The starting design is a small binder with a helix and a five-stranded sheet, set against a SpoU rRNA methylase family enzyme from Methanococcaceae. All structures here are computed, and every effect on binding is a prediction drawn from them, not a measurement.

Target sequence: MFIALHNTFSSKQLEEFTKTVFGMGIDSVIFTRATGSAAQNGVPIAQKLAIKLNKNLMFLEDIDDAVEILNPERVILVADRGIASEKIDFKSIGKRDLIIFSGNSSGFSKKELEKGNGMHILENNIGAIGEVAIFLYKMNE

Starting binder sequence: MRKIIKVLMYIIDEDKEVTATEDVTEEFSPDDEDLREIGVEVARRAPDVPPGDVVAVYIHYDDGSKVTVRVKNEDGEFVIESESELN

The binder's second strand runs alongside the target, where K16, V18 and T19 make backbone hydrogen bonds and E17 reaches target D27 and S28. Binder Y10 and I12 cover a nonpolar patch formed by target F2, M58, I69 and L70. Further across the sheet, binder Y58, K66, T68, S84 and L86 meet an acidic target helix bearing D64, D65 and E68.

Each mutant is compared with the parent sequence, the best design up to that point. Mutations always refer to the binder, and target residues are labeled as such.

## Mutant 1: V18I

V18I, in the second strand, leaves predicted binding about the same. Isoleucine keeps valine's backbone hydrogen bond to target N56 and its contact with M58, and also reaches target S28, I30 and L70. There seems to be room for the extra carbon but little reward, and valine stays.

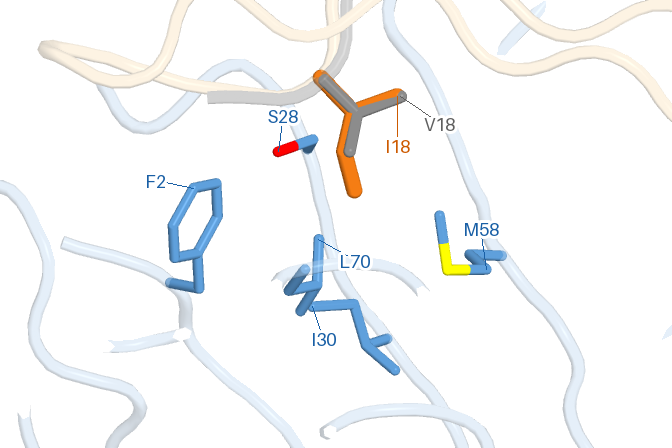
Close-up of V18I with target F2, S28, I30, M58 and L70, showing the old side chain in gray, the new one in orange and target residues in blue. Only one of the repeated predictions is pictured each time, with dashes for its possible hydrogen bonds; the discussion ignores those that don't recur across predictions.

## Mutant 2: K16G

With K16G, predicted binding is much stronger. Lysine's backbone hydrogen bond to target M1 disappears, and glycine only grazes the target, but nearby V18 gains contact and a backbone hydrogen bond with target S28. Glycine's flexibility may let the start of the second strand settle more closely. This mutant becomes the parent sequence.

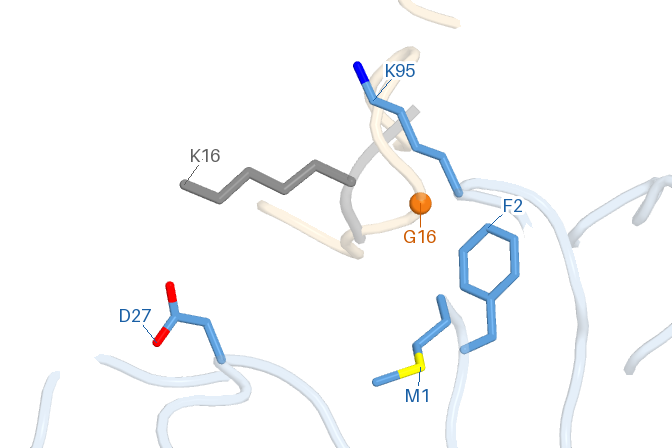
Close-up of K16G with target M1, F2, D27 and K95.

## Mutant 3: I12V

I12V, in the first strand, is predicted to be harmless, though no improvement. Valine still touches target F2 and L70 but no longer I69, while binder D13 gains a backbone hydrogen bond to target R96. A smaller branched side chain appears adequate for this nonpolar patch. The parent keeps I12.

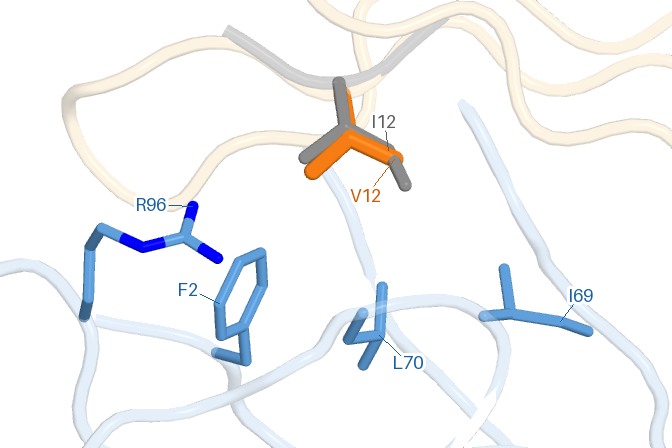
Close-up of I12V with target F2, I69, L70 and R96.

## Mutant 4: I12M

I12M makes predicted affinity much lower and is discarded. Isoleucine rests against target F2, I69 and L70, whereas the methionine mutant cannot be placed reliably. Methionine is also nonpolar, so shape probably matters: isoleucine and valine branch next to the backbone, which makes them compact and well suited to strands.

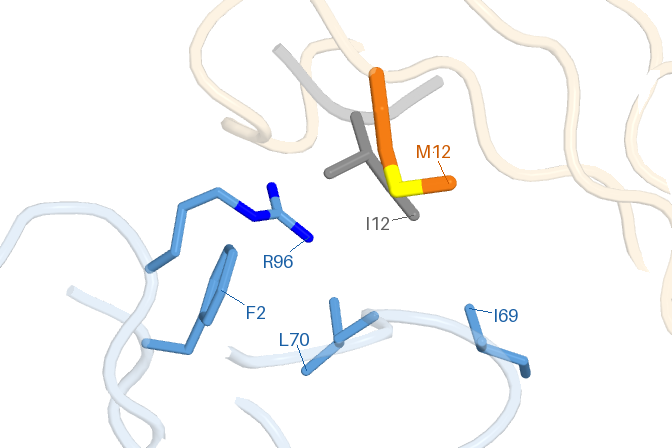
Close-up of I12M with target F2, I69, L70 and R96.

## Mutant 5: T21S

For T21S, further along the second strand, predicted binding is weaker. Threonine lies against target N56, while serine hardly reaches N56 or L57. Both have a hydroxyl, so threonine's methyl group likely supplies useful contact or steadies the strand. T21 stays.

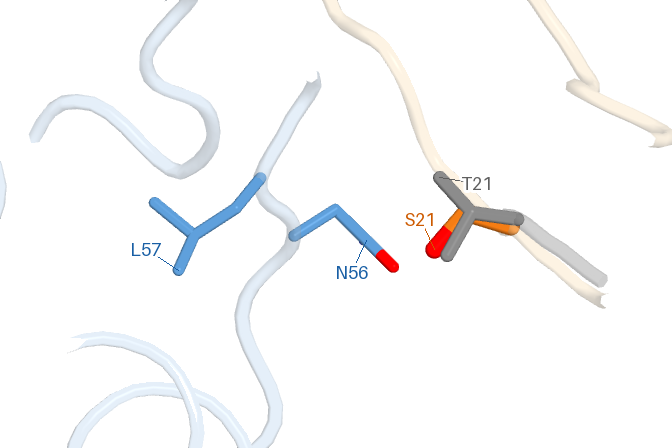
Close-up of T21S with target N56 and L57.

## Mutant 6: I12D

I12D is predicted to be very harmful and is dropped. No dependable binding arrangement emerges. Aspartate would bring a charge to the spot isoleucine fills among target F2, I69 and L70, probably giving up water without finding a polar partner.

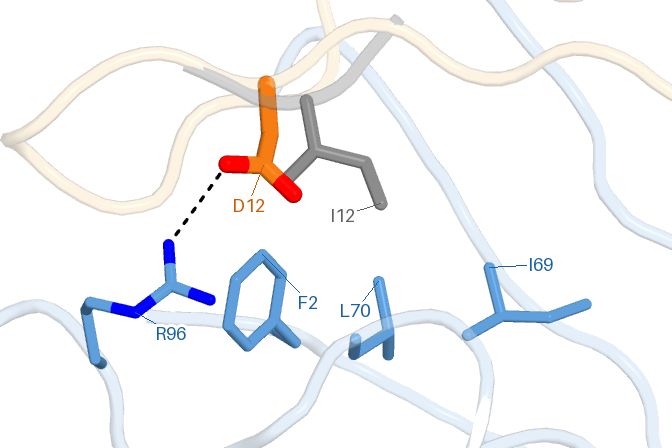
Close-up of I12D with target F2, I69, L70 and R96.

## Mutant 7: Y10L, D15S, E17D, R70N

Together, Y10L, D15S, E17D and R70N give much weaker predicted binding, and none is kept. In the parent, Y10 covers target M58 and I69, D15 pairs with target K95, E17 hydrogen-bonds to target S28, and R70 to the backbone of target I69. The mutant's position is uncertain, so the damage cannot be traced to any one of them.

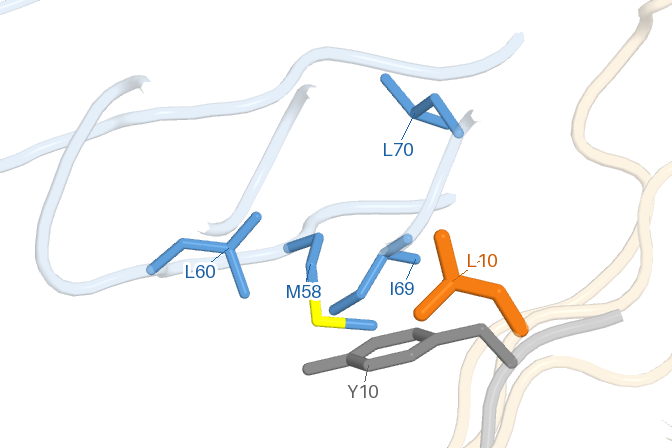
Close-up of Y10L with target M58, L60, I69 and L70.

## Mutant 8: Y58Q

Y58Q, in the third strand, is predicted to be helpful. Glutamine preserves tyrosine's hydrogen bond to target D65 and its contact with I69, but leaves target L60. Binder A56 now touches target I69, while V18 and K66 each lose some contact. A slimmer, neutral polar side chain may let the sheet sit better against the acidic helix. Q58 joins the parent sequence.

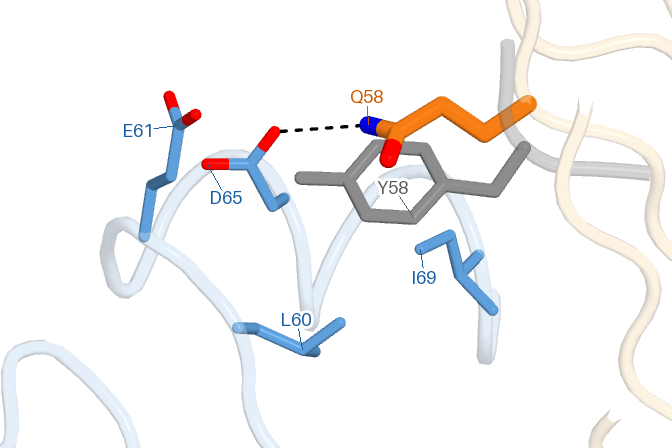
Close-up of Y58Q with target L60, E61, D65 and I69.

## Mutant 9: E17N, T19V, P50E, Q58E

Predicted affinity is far lower with E17N, T19V, P50E and Q58E, so the parent stands. N17 loses glutamate's hydrogen bonds to target D27 and S28, and E58 trades a hydrogen bond to target D65 for likely charge repulsion. V19 keeps its backbone bond, and position 50 stays off the interface. Binder D15 also loses the backbone bond it makes to target M1 in the parent. Several of these changes could contribute.

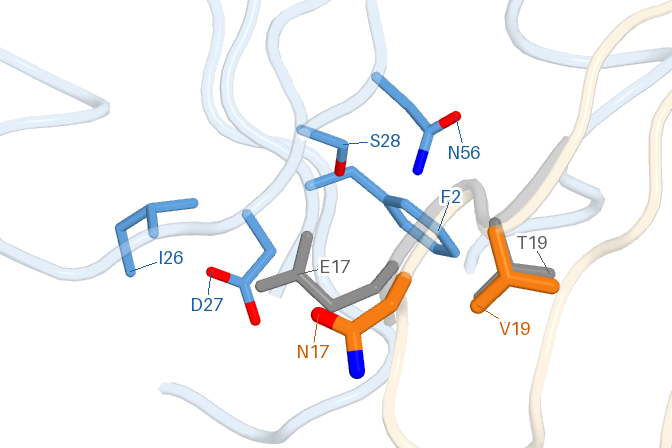
Close-up of E17N and T19V with target F2, I26, D27, S28 and N56.

## Mutant 10: L86A

L86A, in the last strand, is predicted to be harmful. Leucine lies across target D64, D65 and E68, which alanine is too short to cover. Even acidic residues have carbon stems that a nonpolar side chain can rest on, which probably explains leucine's value. L86 remains.

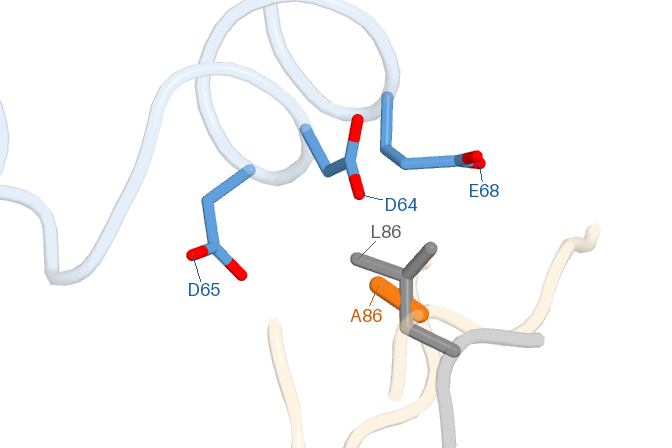
Close-up of L86A with target D64, D65 and E68.

## Mutant 11: Y10F, E17N, D23E, Q58E

The combination of Y10F, E17N, D23E and Q58E has lower predicted affinity and is set aside. F10 retains tyrosine's contacts with target M58 and I69, and position 23 has no lasting contact. As in mutant 9, N17 loses its hydrogen bonds and E58 sits near the negative charge of target D65. That makes both suspect, though neither is tested alone.

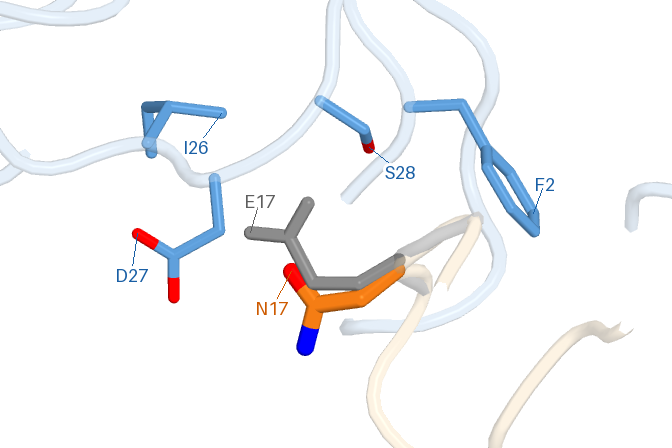
Close-up of E17N with target F2, I26, D27 and S28.

## Mutant 12: T19W

Predicted binding is weaker with T19W, which is not carried forward. Tryptophan keeps threonine's backbone hydrogen bond to target N56 but adds no contact, and binder D15 loses its backbone bond to target M1. The substitution may shift how the strand lies.

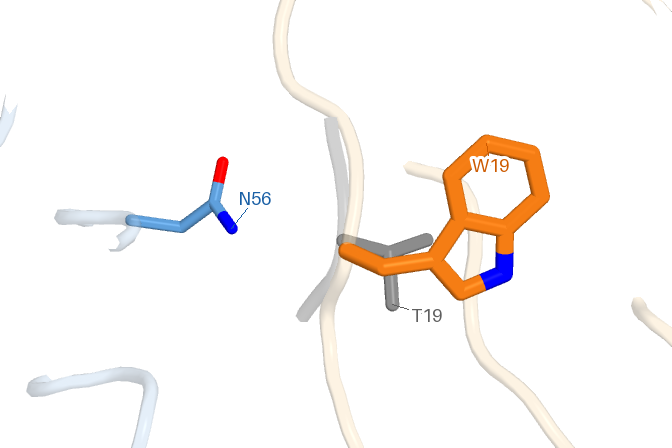
Close-up of T19W with target N56.

## Mutant 13: Y10K, E14D, R70Y, L86K

Y10K, E14D, R70Y and L86K are jointly predicted to be very harmful, and all are dropped. The modeled placement is unreliable, so explanations are tentative. Lysines replace Y10, on the nonpolar patch, and L86, on the target helix, while tyrosine replaces the arginine that bonds to the backbone of target I69. E14 has little contact to lose.

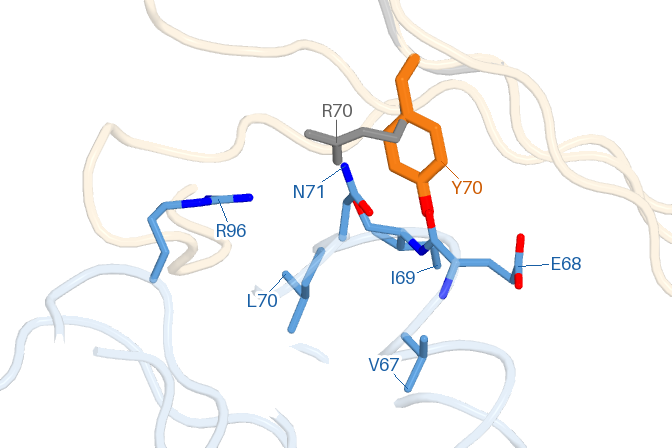
Close-up of R70Y, laid onto the parent's pose, with target E68, I69, L70, N71 and R96.

## Mutant 14: Q58H

Q58H is predicted to be neutral. Histidine touches target D65 and I69 without glutamine's hydrogen bond. Binder V18 and K66 gain contact, while A56 loses target I69. The hydrogen bond therefore seems replaceable by other contacts, but the parent keeps Q58.

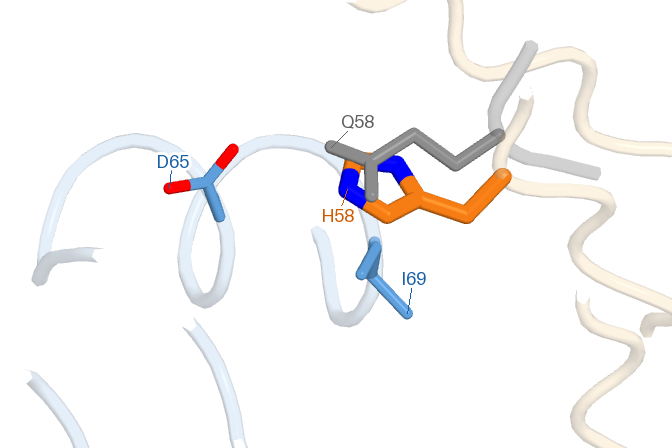
Close-up of Q58H with target D65 and I69.

## Mutant 15: D15Y, E17R, A20N, A56L

With D15Y, E17R, A20N and A56L, predicted binding is far weaker, and the parent is unchanged. No trustworthy complex emerges. Tyrosine cannot make D15's salt bridge to target K95, leucine may crowd target I69, and A20 has little contact to begin with. Arginine at 17 might seem a good match for target D27, but any benefit is invisible in this combination.

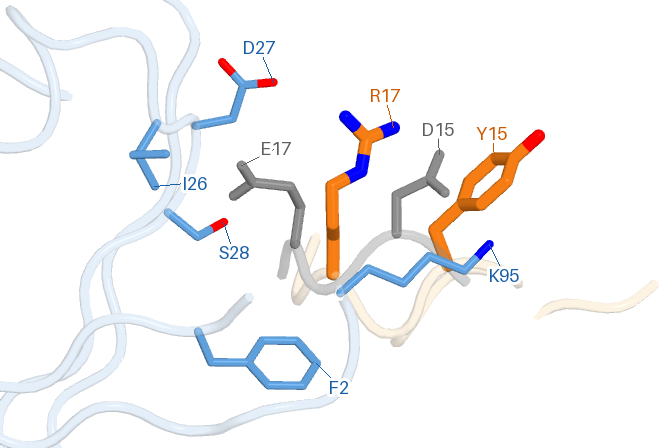
Close-up of E17R and D15Y with target F2, I26, D27, S28 and K95.

## Mutant 16: L8M, E27Q, L35A, Y61L

L8M, E27Q, L35A and Y61L together give higher predicted affinity. These positions, in the first strand, a loop, the helix and the third strand respectively, make no lasting target contact before or after. Binder T21 nevertheless gains a hydrogen bond to the backbone of target L57, and V18 regains contact with target S28. A subtle adjustment of the binder's fold could be responsible, but no single mutation can be credited. All four enter the parent sequence.

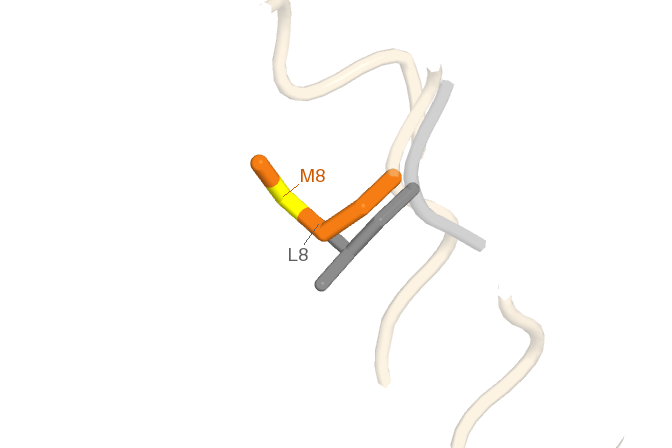
Close-up of L8M, with no target residue near enough to be drawn.

## Mutant 17: T68V

T68V, in the fourth strand, makes no real difference to predicted affinity. Valine has nearly threonine's shape and touches the same target residues, E68 and I69, suggesting that the hydroxyl matters little here. T68 is retained.

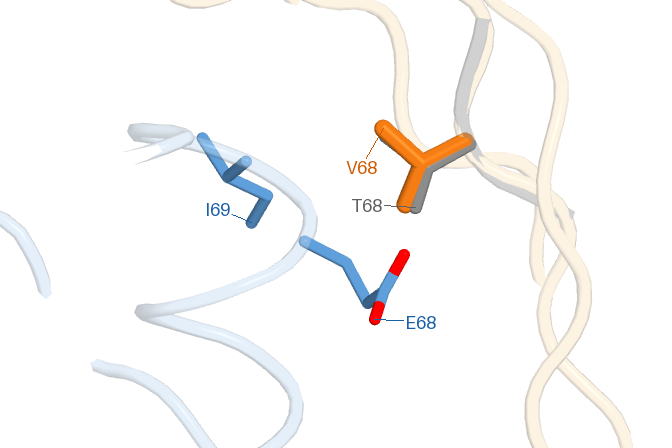
Close-up of T68V with target E68 and I69.

## Mutant 18: Y10L, I12W, D15W, K66R

Predicted affinity is much lower for Y10L, I12W, D15W and K66R, and they are rejected. L10 still covers the nonpolar patch, and R66 keeps the salt bridges to target E61 and D65. However, W12 leaves target F2 and I69, touching L70 and R96, and W15 loses the bonds to target M1 and K95. Binder E17 also loses its bonds to the target backbone. The bulky tryptophans plausibly disturb this end of the interface, though their effects are not isolated.

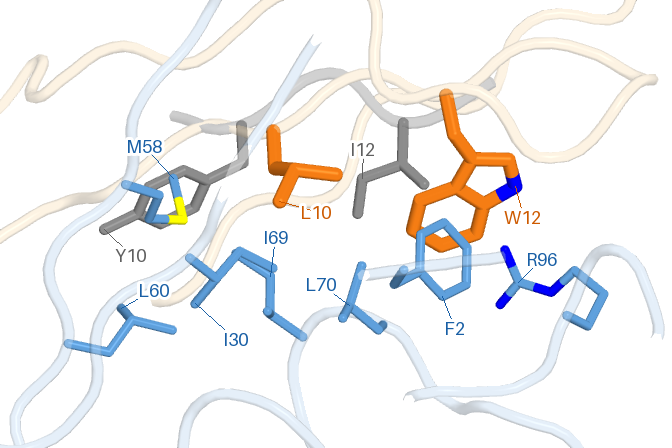
Close-up of I12W and Y10L with target F2, M58, I69, L70 and R96.

## Mutant 19: E17D, A20V, Q58D, L86A

The set E17D, A20V, Q58D and L86A is predicted to be very harmful and is not adopted. Its position on the target is unresolved. L86A is already unfavorable alone, D17 may be too short for glutamate's hydrogen bonds, and D58 would put a negative charge near target D65. The role of A20V is unclear.

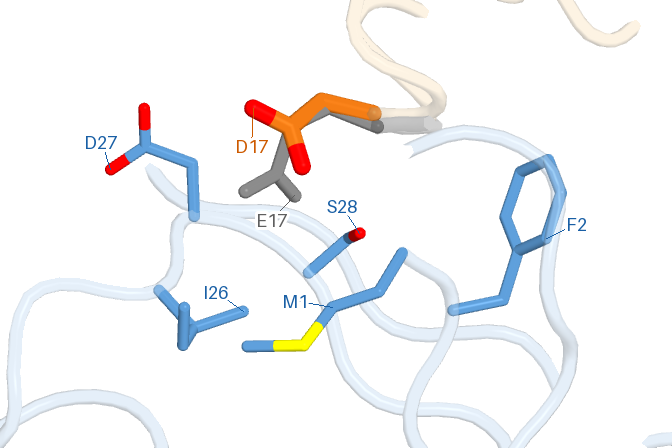
Close-up of E17D with target F2, I26, D27 and S28.

## What the predictions favor

The best design is mutant 16, which carries K16G, Y58Q, L8M, E27Q, L35A and Y61L. Its predicted binding is much stronger than the starting design's, and its interface is modeled with confidence.

Final binder sequence: MRKIIKVMMYIIDEDGEVTATEDVTEQFSPDDEDAREIGVEVARRAPDVPPGDVVAVQIHLDDGSKVTVRVKNEDGEFVIESESELN

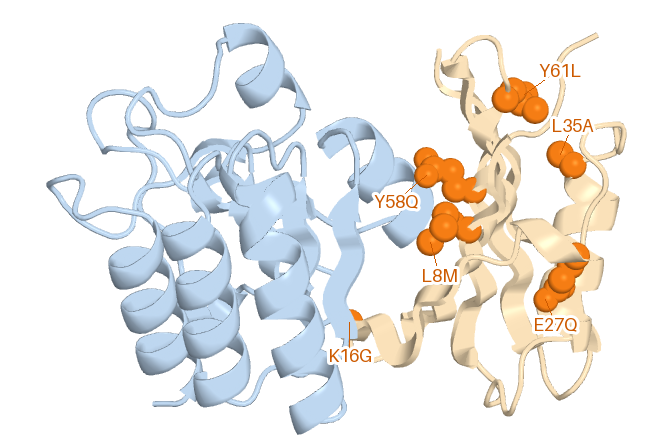
The final complex, with the target in pale blue, the binder in pale orange and side chains that differ from the start as orange spheres.

The predictions favor a binder strand that hydrogen-bonds along target S28, N56 and L57, with glycine at 16, valine or isoleucine at 18, and threonine at 19 and 21. The nonpolar patch suits a compact branched residue at binder position 12, either isoleucine or valine, beside Y10. Against the acidic helix, the favored choices are glutamine or histidine at 58, threonine or valine at 68, and leucine at 86.

Binder D15, E17, K66, R70 and S84 supply polar contacts in the final model, although none is tested alone. E17 looks worth keeping despite the like charge of target D27, since every mutant that replaces it has weaker predicted binding.

The predictions argue against methionine or aspartate at 12, tryptophan at 19, and trimming the side chains at 21 or 86. On the less direct evidence of combined mutations, they also disfavor bulky aromatics at 12 and 15, and an acidic residue at 58 facing target D65.